The target is a bacterial DUF4160 domain-containing protein.

Target sequence: MPTLRIDGYKFRFYSSDQLEPQHVHVLRDKNVAKIWLRPVSVQYNRGYRSEELNAILRLTRENQAVLLEAWYGYFSK

Starting antibody Fv, numbered sequentially along each chain: VH: EVQLVESGGGVVQPGGSLRLSCVASGFTFSSSAMNWVRQAPGKGLEWVAFVGPDGSLKYYAESVRGRFTISRDDSKNTVFLQMDSLRPEDTAIYYCAKEDGDEYLGFSNEVLDHWGQGTLVTVSS VL: QSALTQPASVSGSPGQSITISCTGTTSEVRSLDYLSWYQQHPGKAPKAIIFDASKRPSGISNRFSGSKFGNTASLTISGLQAEDEADYYCAADAGSQPYLFGGGTKVTVL

This is the structural model for those sequences.
Amino acid sequence: MPTLRIDGYKFRFYSSDQLEPQHVHVLRDKNVAKIWLRPVSVQYNRGYRSEELNAILRLTRENQAVLLEAWYGYFSK
Amino acid sequence: EVQLVESGGGVVQPGGSLRLSCVASGFTFSSSAMNWVRQAPGKGLEWVAFVGPDGSLKYYAESVRGRFTISRDDSKNTVFLQMDSLRPEDTAIYYCAKEDGDEYLGFSNEVLDHWGQGTLVTVSS
Amino acid sequence: QSALTQPASVSGSPGQSITISCTGTTSEVRSLDYLSWYQQHPGKAPKAIIFDASKRPSGISNRFSGSKFGNTASLTISGLQAEDEADYYCAADAGSQPYLFGGGTKVTVL
């Protein structure tokens, strides 16, 4: 399971995510956001302030293709 | 070949300071998170500090927070640990360790895949 | 205290299989999906032997295998050999502690 580290954020998947639509967990410190990938939008946010969440959405959009490729490589077959 | 070479260990009194260095080679330094991990004599491994690939994210063990500072200088392929207000319980071998990173795609495996030989820090009167 | 609990020691005879547990029963450990295992021989630096709970780095024998079930990760060493006598540590992400180590397990080969 690859982890993407950008701007101090960790973008990762969990094995329990298998039956959900494509998404990524974005982690920093004790904060977590769950971000849908098709289209990119916030499912939930625990601890991030609005400006940080907007930065997370921008980073997720910029990296959407590689995140989707990682999702399909991990969960798909 | 990946190499990590620590230096700067020694004997200091309680309340003293030391600066550890770890010179890296054989990989793209700027793509990897770097860590310090210590081991007191006869004890287990204790993670000490983390610095992210771009230097923007730093974490510290609670036992060293406010006393130790991790930093990196990518132009010298070096990570540092500034240790201030040293205590006898800081006595340990300090290892430099790198996180496994994929410089091409920006992905990493969350594992410390290479470690240095360690440098000994002894804090005693 | 570590949020990752390991037995202090495990022993076995040459050729046997042994298993070392690593239990993360606290809310401080986020997931065992990213758990790693390290081997340390006396006087040497640690060496990574498992990542992502079950994957081996290049050059690590397939005698080492990792698994997880519930809140427990396990390292299994099959075909136990004298050179497997070492200390073994698990590590996991605990948020602001990216590499929270377990207390370590001493493996003795009888």

All structures and binding effects here are computed, not measured.

## Heavy F107V and E110D

How do heavy F107V and E110D change binding? They are predicted to erode it.

In CDR-H3, F107 lies against target P2, T3, L4, V66 and A70, while E110 hydrogen-bonds to target T3 and forms salt bridges with K10 and R12. Both replacements are shorter and may not reach, but the variant cannot be placed reliably, so their contacts are unknown.

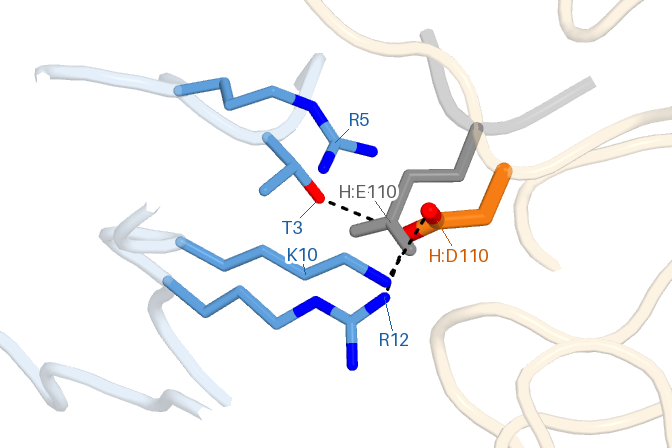
Heavy E110D by target T3, R5, K10 and R12, with the old side chain gray, the new one orange and target residues blue. Only one of the repeated predictions is pictured each time, with dashes for its possible hydrogen bonds; a bond that most other predictions lack is treated as absent in the text.

## Light D33H

Does light D33H gain or lose affinity? It loses predicted affinity.

D33, in CDR-L1, touches target M1 and hydrogen-bonds to target S15. With histidine, the model finds no convincing binding arrangement. A small, acidic hydrogen-bond acceptor probably suits this spot better than a ring.

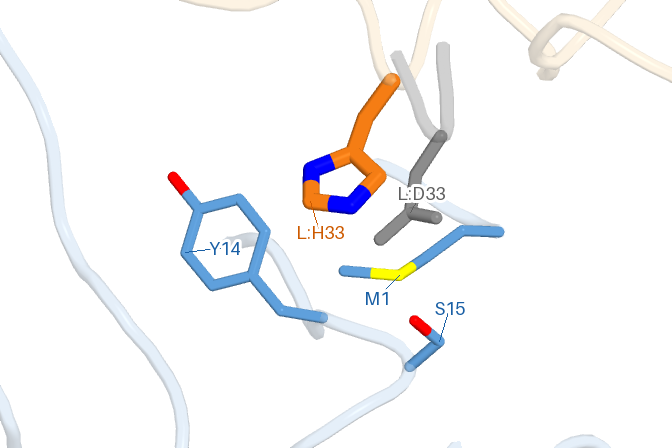
Light D33H by target M1, Y14 and S15.

## Heavy A33L and light G95K

Do heavy A33L and light G95K give the target a stronger partner? No, a weaker one, by prediction.

Heavy position 33, in CDR-H1, makes no lasting contact with either side chain. Light position 95, in CDR-L3, only grazes target D29, and lysine forms no salt bridge there. Nearby, heavy Y59 trades a hydrogen bond to target D29 for one to the G8 backbone. These shifts don't clearly explain the loss.

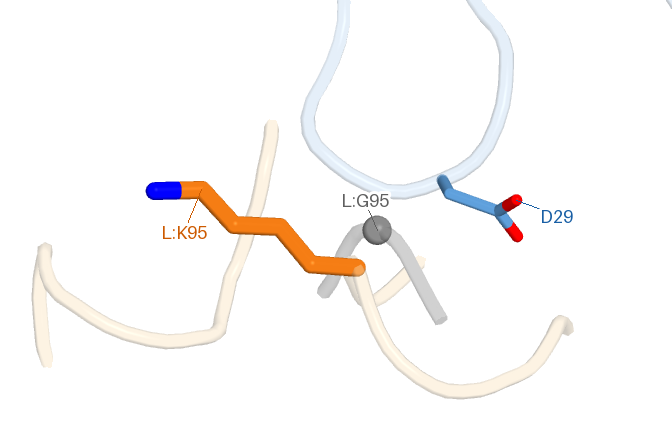
Light G95K by target D29.

## Heavy S56N and light Y34R

Do heavy S56N and light Y34R reduce affinity? Yes, the predicted drop is large.

Heavy S56, in CDR-H2, just brushes target G8. Light Y34, in CDR-L1, rests against target M1, R12 and Y14 and hydrogen-bonds to the F13 backbone. Arginine there could repel target R12, though the variant has no dependable modelled structure and either substitution may contribute.

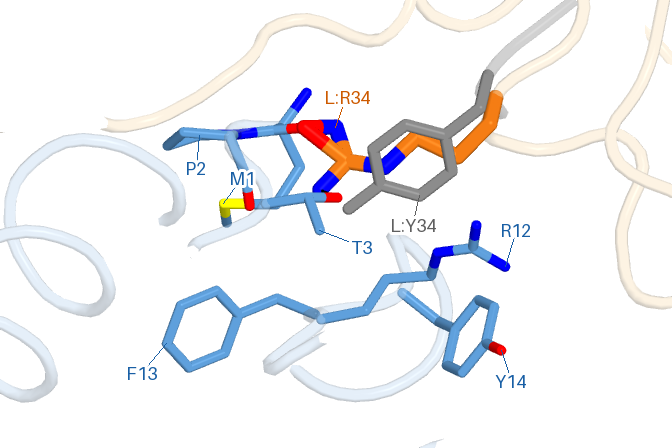
Light Y34R by target M1, R12, F13 and Y14.

## Heavy E99K and E110Y

What do heavy E99K and E110Y do to binding? They sharply erode it in the model.

These CDR-H3 glutamates face a basic patch, with E99 pairing with target R5, and E110 with target K10 and R12. The variant cannot be positioned with confidence, plausibly because one charge is reversed and the other removed.

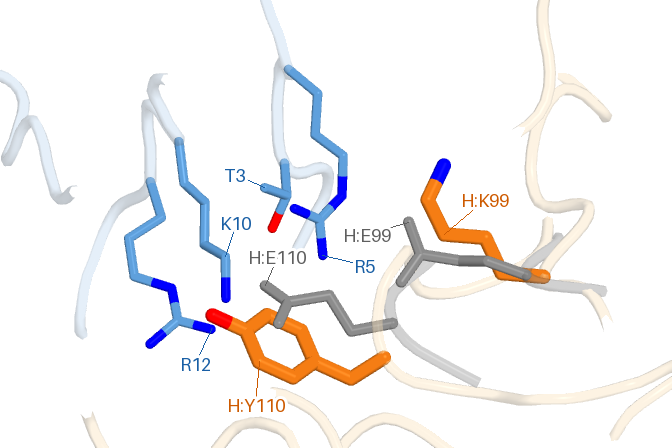
Heavy E99K and E110Y, laid onto the earlier design's pose, by target T3, R5, K10 and R12.

## Heavy L57E

Is affinity gained or lost with heavy L57E? The model predicts a gain.

Leucine at this CDR-H2 position sits against target G8. Glutamate keeps that contact and adds a salt bridge with target R5, which probably outweighs a lost hydrogen bond between heavy Y59 and target D29. This becomes the best design so far.

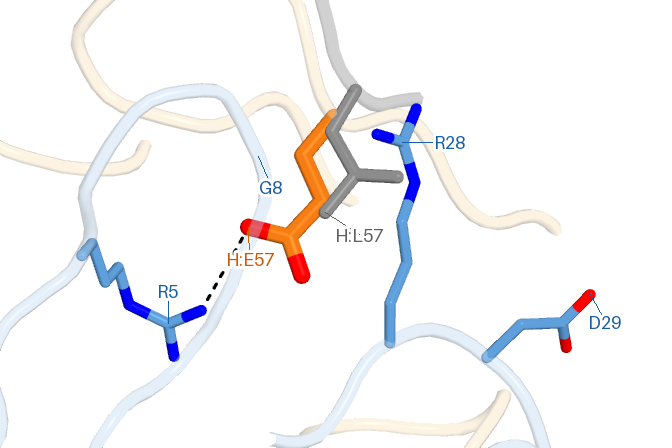
Heavy L57E by target R5, G8, R28 and D29.

## Light R30Q and S31R

Is the variant with light R30Q and S31R a stronger partner? No, it is predicted to be weaker.

In CDR-L1, R30 leans on target L27 and hydrogen-bonds to the D29 backbone, while S31 touches target Y14. Neither replacement holds a contact, and heavy Y59 also lets go of target D29. This edge of the interface seems to loosen, so both substitutions are dropped.

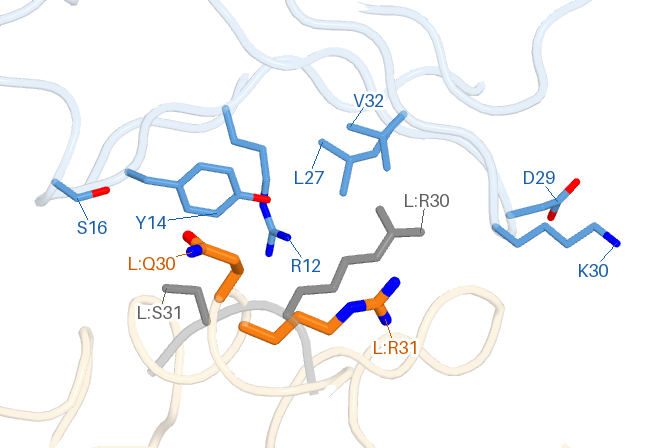
Light R30Q and S31R by target R12, Y14, L27 and D29.

## Light S31D and G95Y

Do light S31D and G95Y lower affinity? No, they raise predicted affinity.

Where serine simply touched target Y14, D31 hydrogen-bonds to it and forms a salt bridge with target R12. Y95 lays its ring against target D29 and K30, a surface glycine hardly reached. Meanwhile, heavy E110 gains a salt bridge to target R5 as heavy E57 loses its own. Either substitution could drive the improvement, and both join the best design so far.

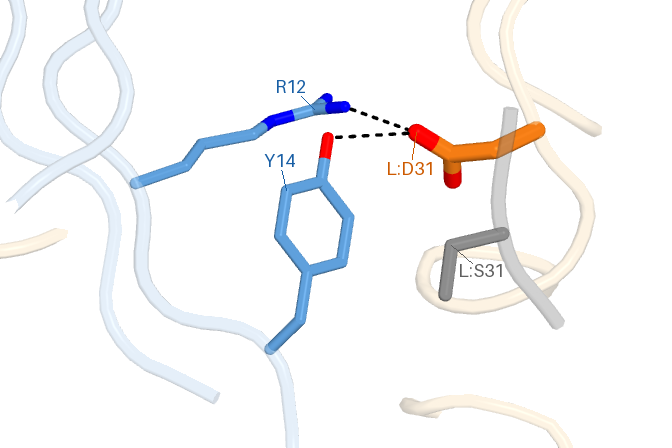
Light S31D by target R12 and Y14.

## Heavy S108H

How does heavy S108H affect binding? It is expected to weaken it.

This CDR-H3 residue pairs backbone to backbone with target T3, a bond histidine keeps. Light Y34 loses a hydrogen bond to target T3, while heavy Y104 and L105 gain contacts with a target helix. The contacts give no clear explanation, though a larger side chain may fit poorly.

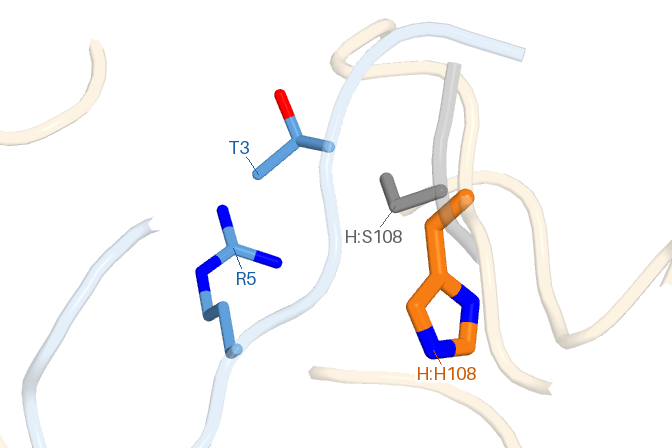
Heavy S108H by target T3 and R5.

## Heavy E99W and S108F

Do heavy E99W and S108F gain or lose affinity? They lose a great deal of computed affinity.

F108 keeps the backbone bond to target T3, but W99 makes no persistent contact. Target R5 loses its salt bridges with heavy E99 and E110, regaining only one with heavy E57. Poorer charge pairing and extra bulk may both be responsible.

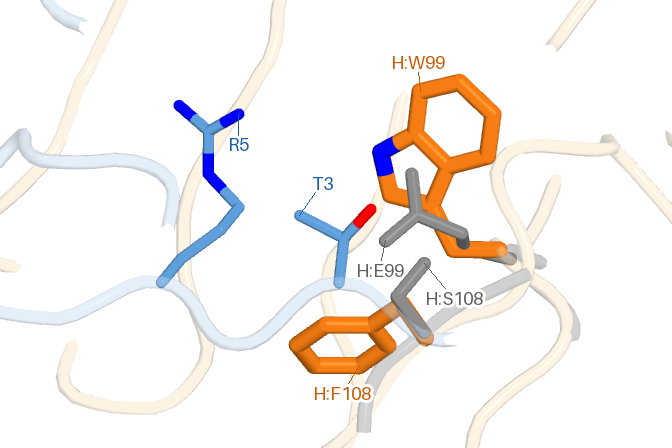
Heavy E99W and S108F by target T3 and R5.

## Heavy G106R and light Y95R

Do heavy G106R and light Y95R make a stronger partner? No, the prediction is a much weaker one.

At heavy position 106 in CDR-H3, arginine only skims target T3 and L4, as glycine did, along with N63. Light R95 gives up the tyrosine's contacts with target D29 and K30 and sits near target R46. Lost packing and charge repulsion are plausible costs.

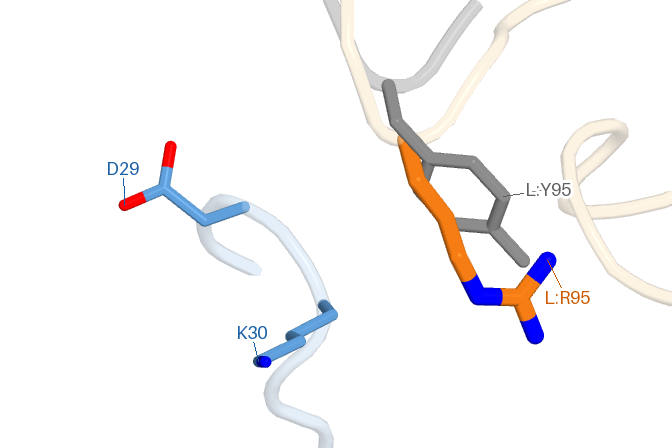
Light Y95R by target D29 and K30.

## Heavy Y104W and F107Y

Do heavy Y104W and F107Y reduce affinity? No, predicted affinity stays about the same.

In CDR-H3, W104 loses the tyrosine's faint contact with target E69. Y107 keeps target P2 and L4 but loses T3, V66, L67 and A70. New contacts, including heavy L105 against target A70, may compensate. The best design so far stays unchanged.

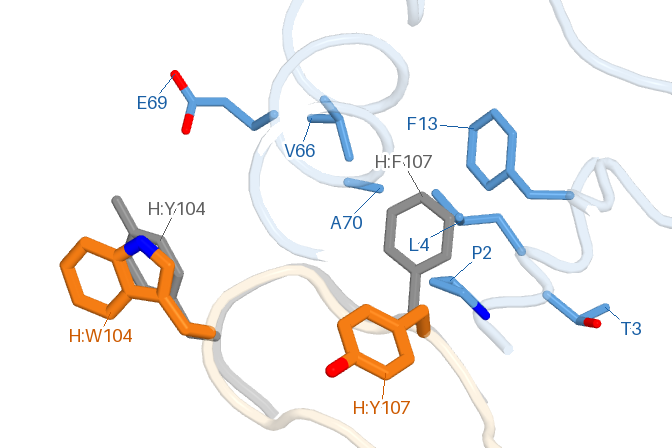
Heavy Y104W and F107Y by target P2, L4, V66, E69 and A70.

## Heavy E110R and light Y95W

How do heavy E110R and light Y95W alter binding? They severely erode predicted binding.

Heavy E110 pairs with target R5, K10 and R12, so arginine would put a positive charge among three others. Tryptophan enlarges the ring that meets target D29 and K30. Repulsion is the likelier problem, but no trustworthy complex emerges, and the two effects cannot be separated.

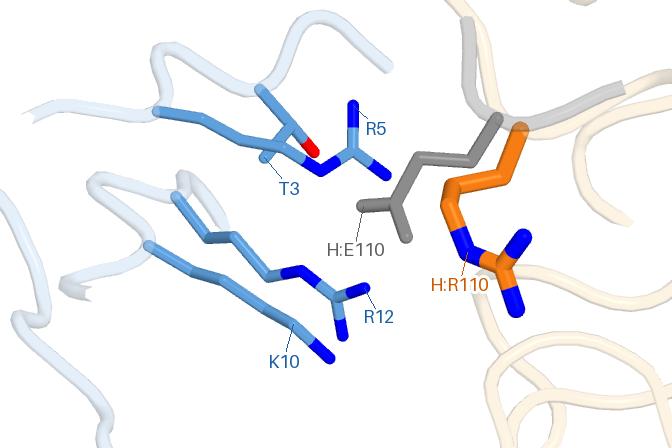
Heavy E110R by target T3, R5, K10 and R12.

## Heavy G52K and light Y34L

Does affinity rise or fall with heavy G52K and light Y34L? It rises in the model.

In CDR-H2, glycine made no steady contact, whereas K52 lies along target R5 and hydrogen-bonds to its backbone. Light L34 keeps target M1 and R12 but gives up Y14 and the tyrosine's hydrogen bonds. Elsewhere, heavy E57 gains hydrogen bonds to the backbone of target D7 and G8, and heavy Y104 gains one to target E69. These additions may outweigh the losses, and both substitutions enter the best design so far.

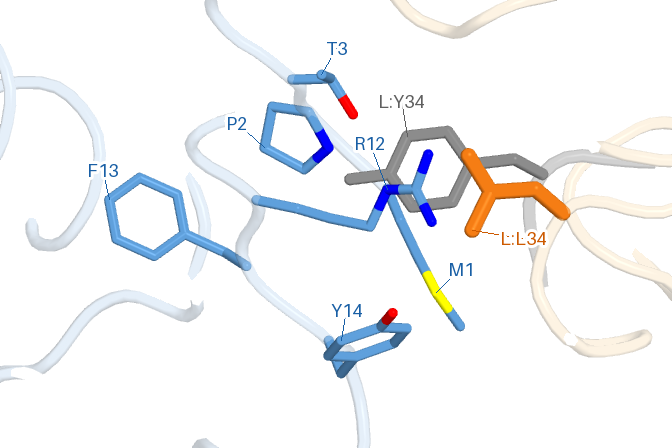
Light Y34L by target M1, P2, T3, R12, F13 and Y14.

## Heavy A33D and light L34Y

Do heavy A33D and light L34Y give the target a stronger partner? No, a weaker one is predicted.

Heavy D33 forms a salt bridge with target R5, which alanine never reached. Light Y34 recovers target Y14 and its hydrogen bonds to P2, T3 and F13. However, heavy Y104 loses target E69, heavy F107 trades target F13 for V66, and heavy E57 sits near the like-charged target D7. Local gains may come at a cost elsewhere.

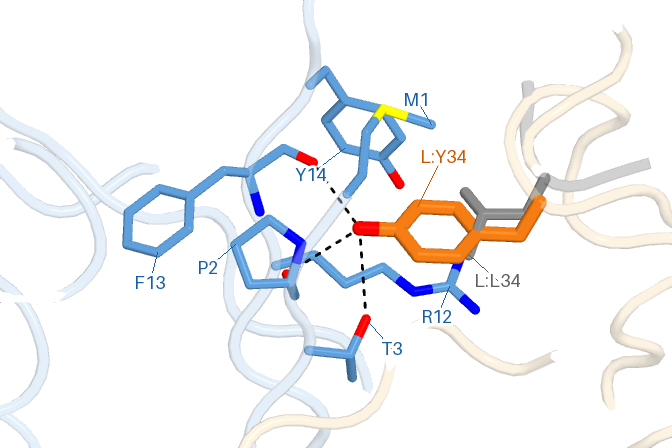
Light L34Y by target M1, P2, T3, R12, F13 and Y14.

## What this target wants

The best design overall carries heavy G52K and L57E with light S31D, Y34L and G95Y, and is predicted to bind far better than the starting antibody.

Its sequence: VH: EVQLVESGGGVVQPGGSLRLSCVASGFTFSSSAMNWVRQAPGKGLEWVAFVKPDGSEKYYAESVRGRFTISRDDSKNTVFLQMDSLRPEDTAIYYCAKEDGDEYLGFSNEVLDHWGQGTLVTVSS VL: QSALTQPASVSGSPGQSITISCTGTTSEVRDLDLLSWYQQHPGKAPKAIIFDASKRPSGISNRFSGSKFGNTASLTISGLQAEDEADYYCAADAYSQPYLFGGGTKVTVL

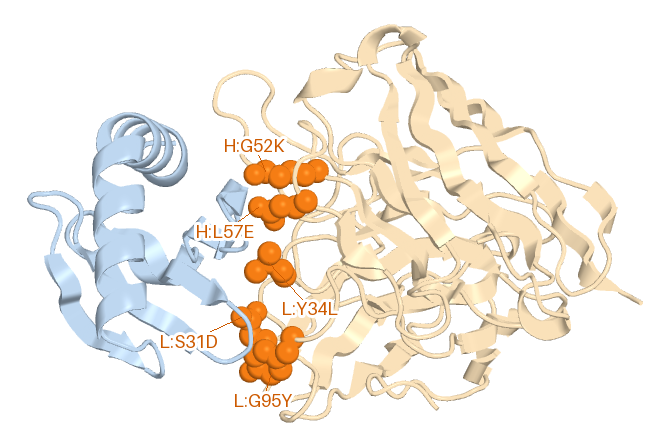
The final complex, with the target pale blue, the binder pale orange and the side chains that differ from the start as orange spheres.

The predictions favor acidic side chains around target R5, K10 and R12, supplied by heavy E99 and E110 and light D31 and D93. They also favor glutamate at heavy 57, which ends up bonding to the target backbone, and aspartate at light 33.

Packing comes from heavy L105 and an aromatic ring at heavy 107 against the target's N-terminal stretch and the helix around A70. Light L34 meets target M1 and R12, and light Y95 covers target D29 and K30. Heavy 108 does best as a small serine, paired with the backbone of target T3.

The predictions discourage removing or reversing the CDR-H3 glutamates' charges, and variants with new basic residues at light 31, 34 or 95 all fare worse. Positive charge can fit where it bonds to the target backbone, as heavy K52 and light R30 do. Since most substitutions came in pairs, these preferences are largely inferred.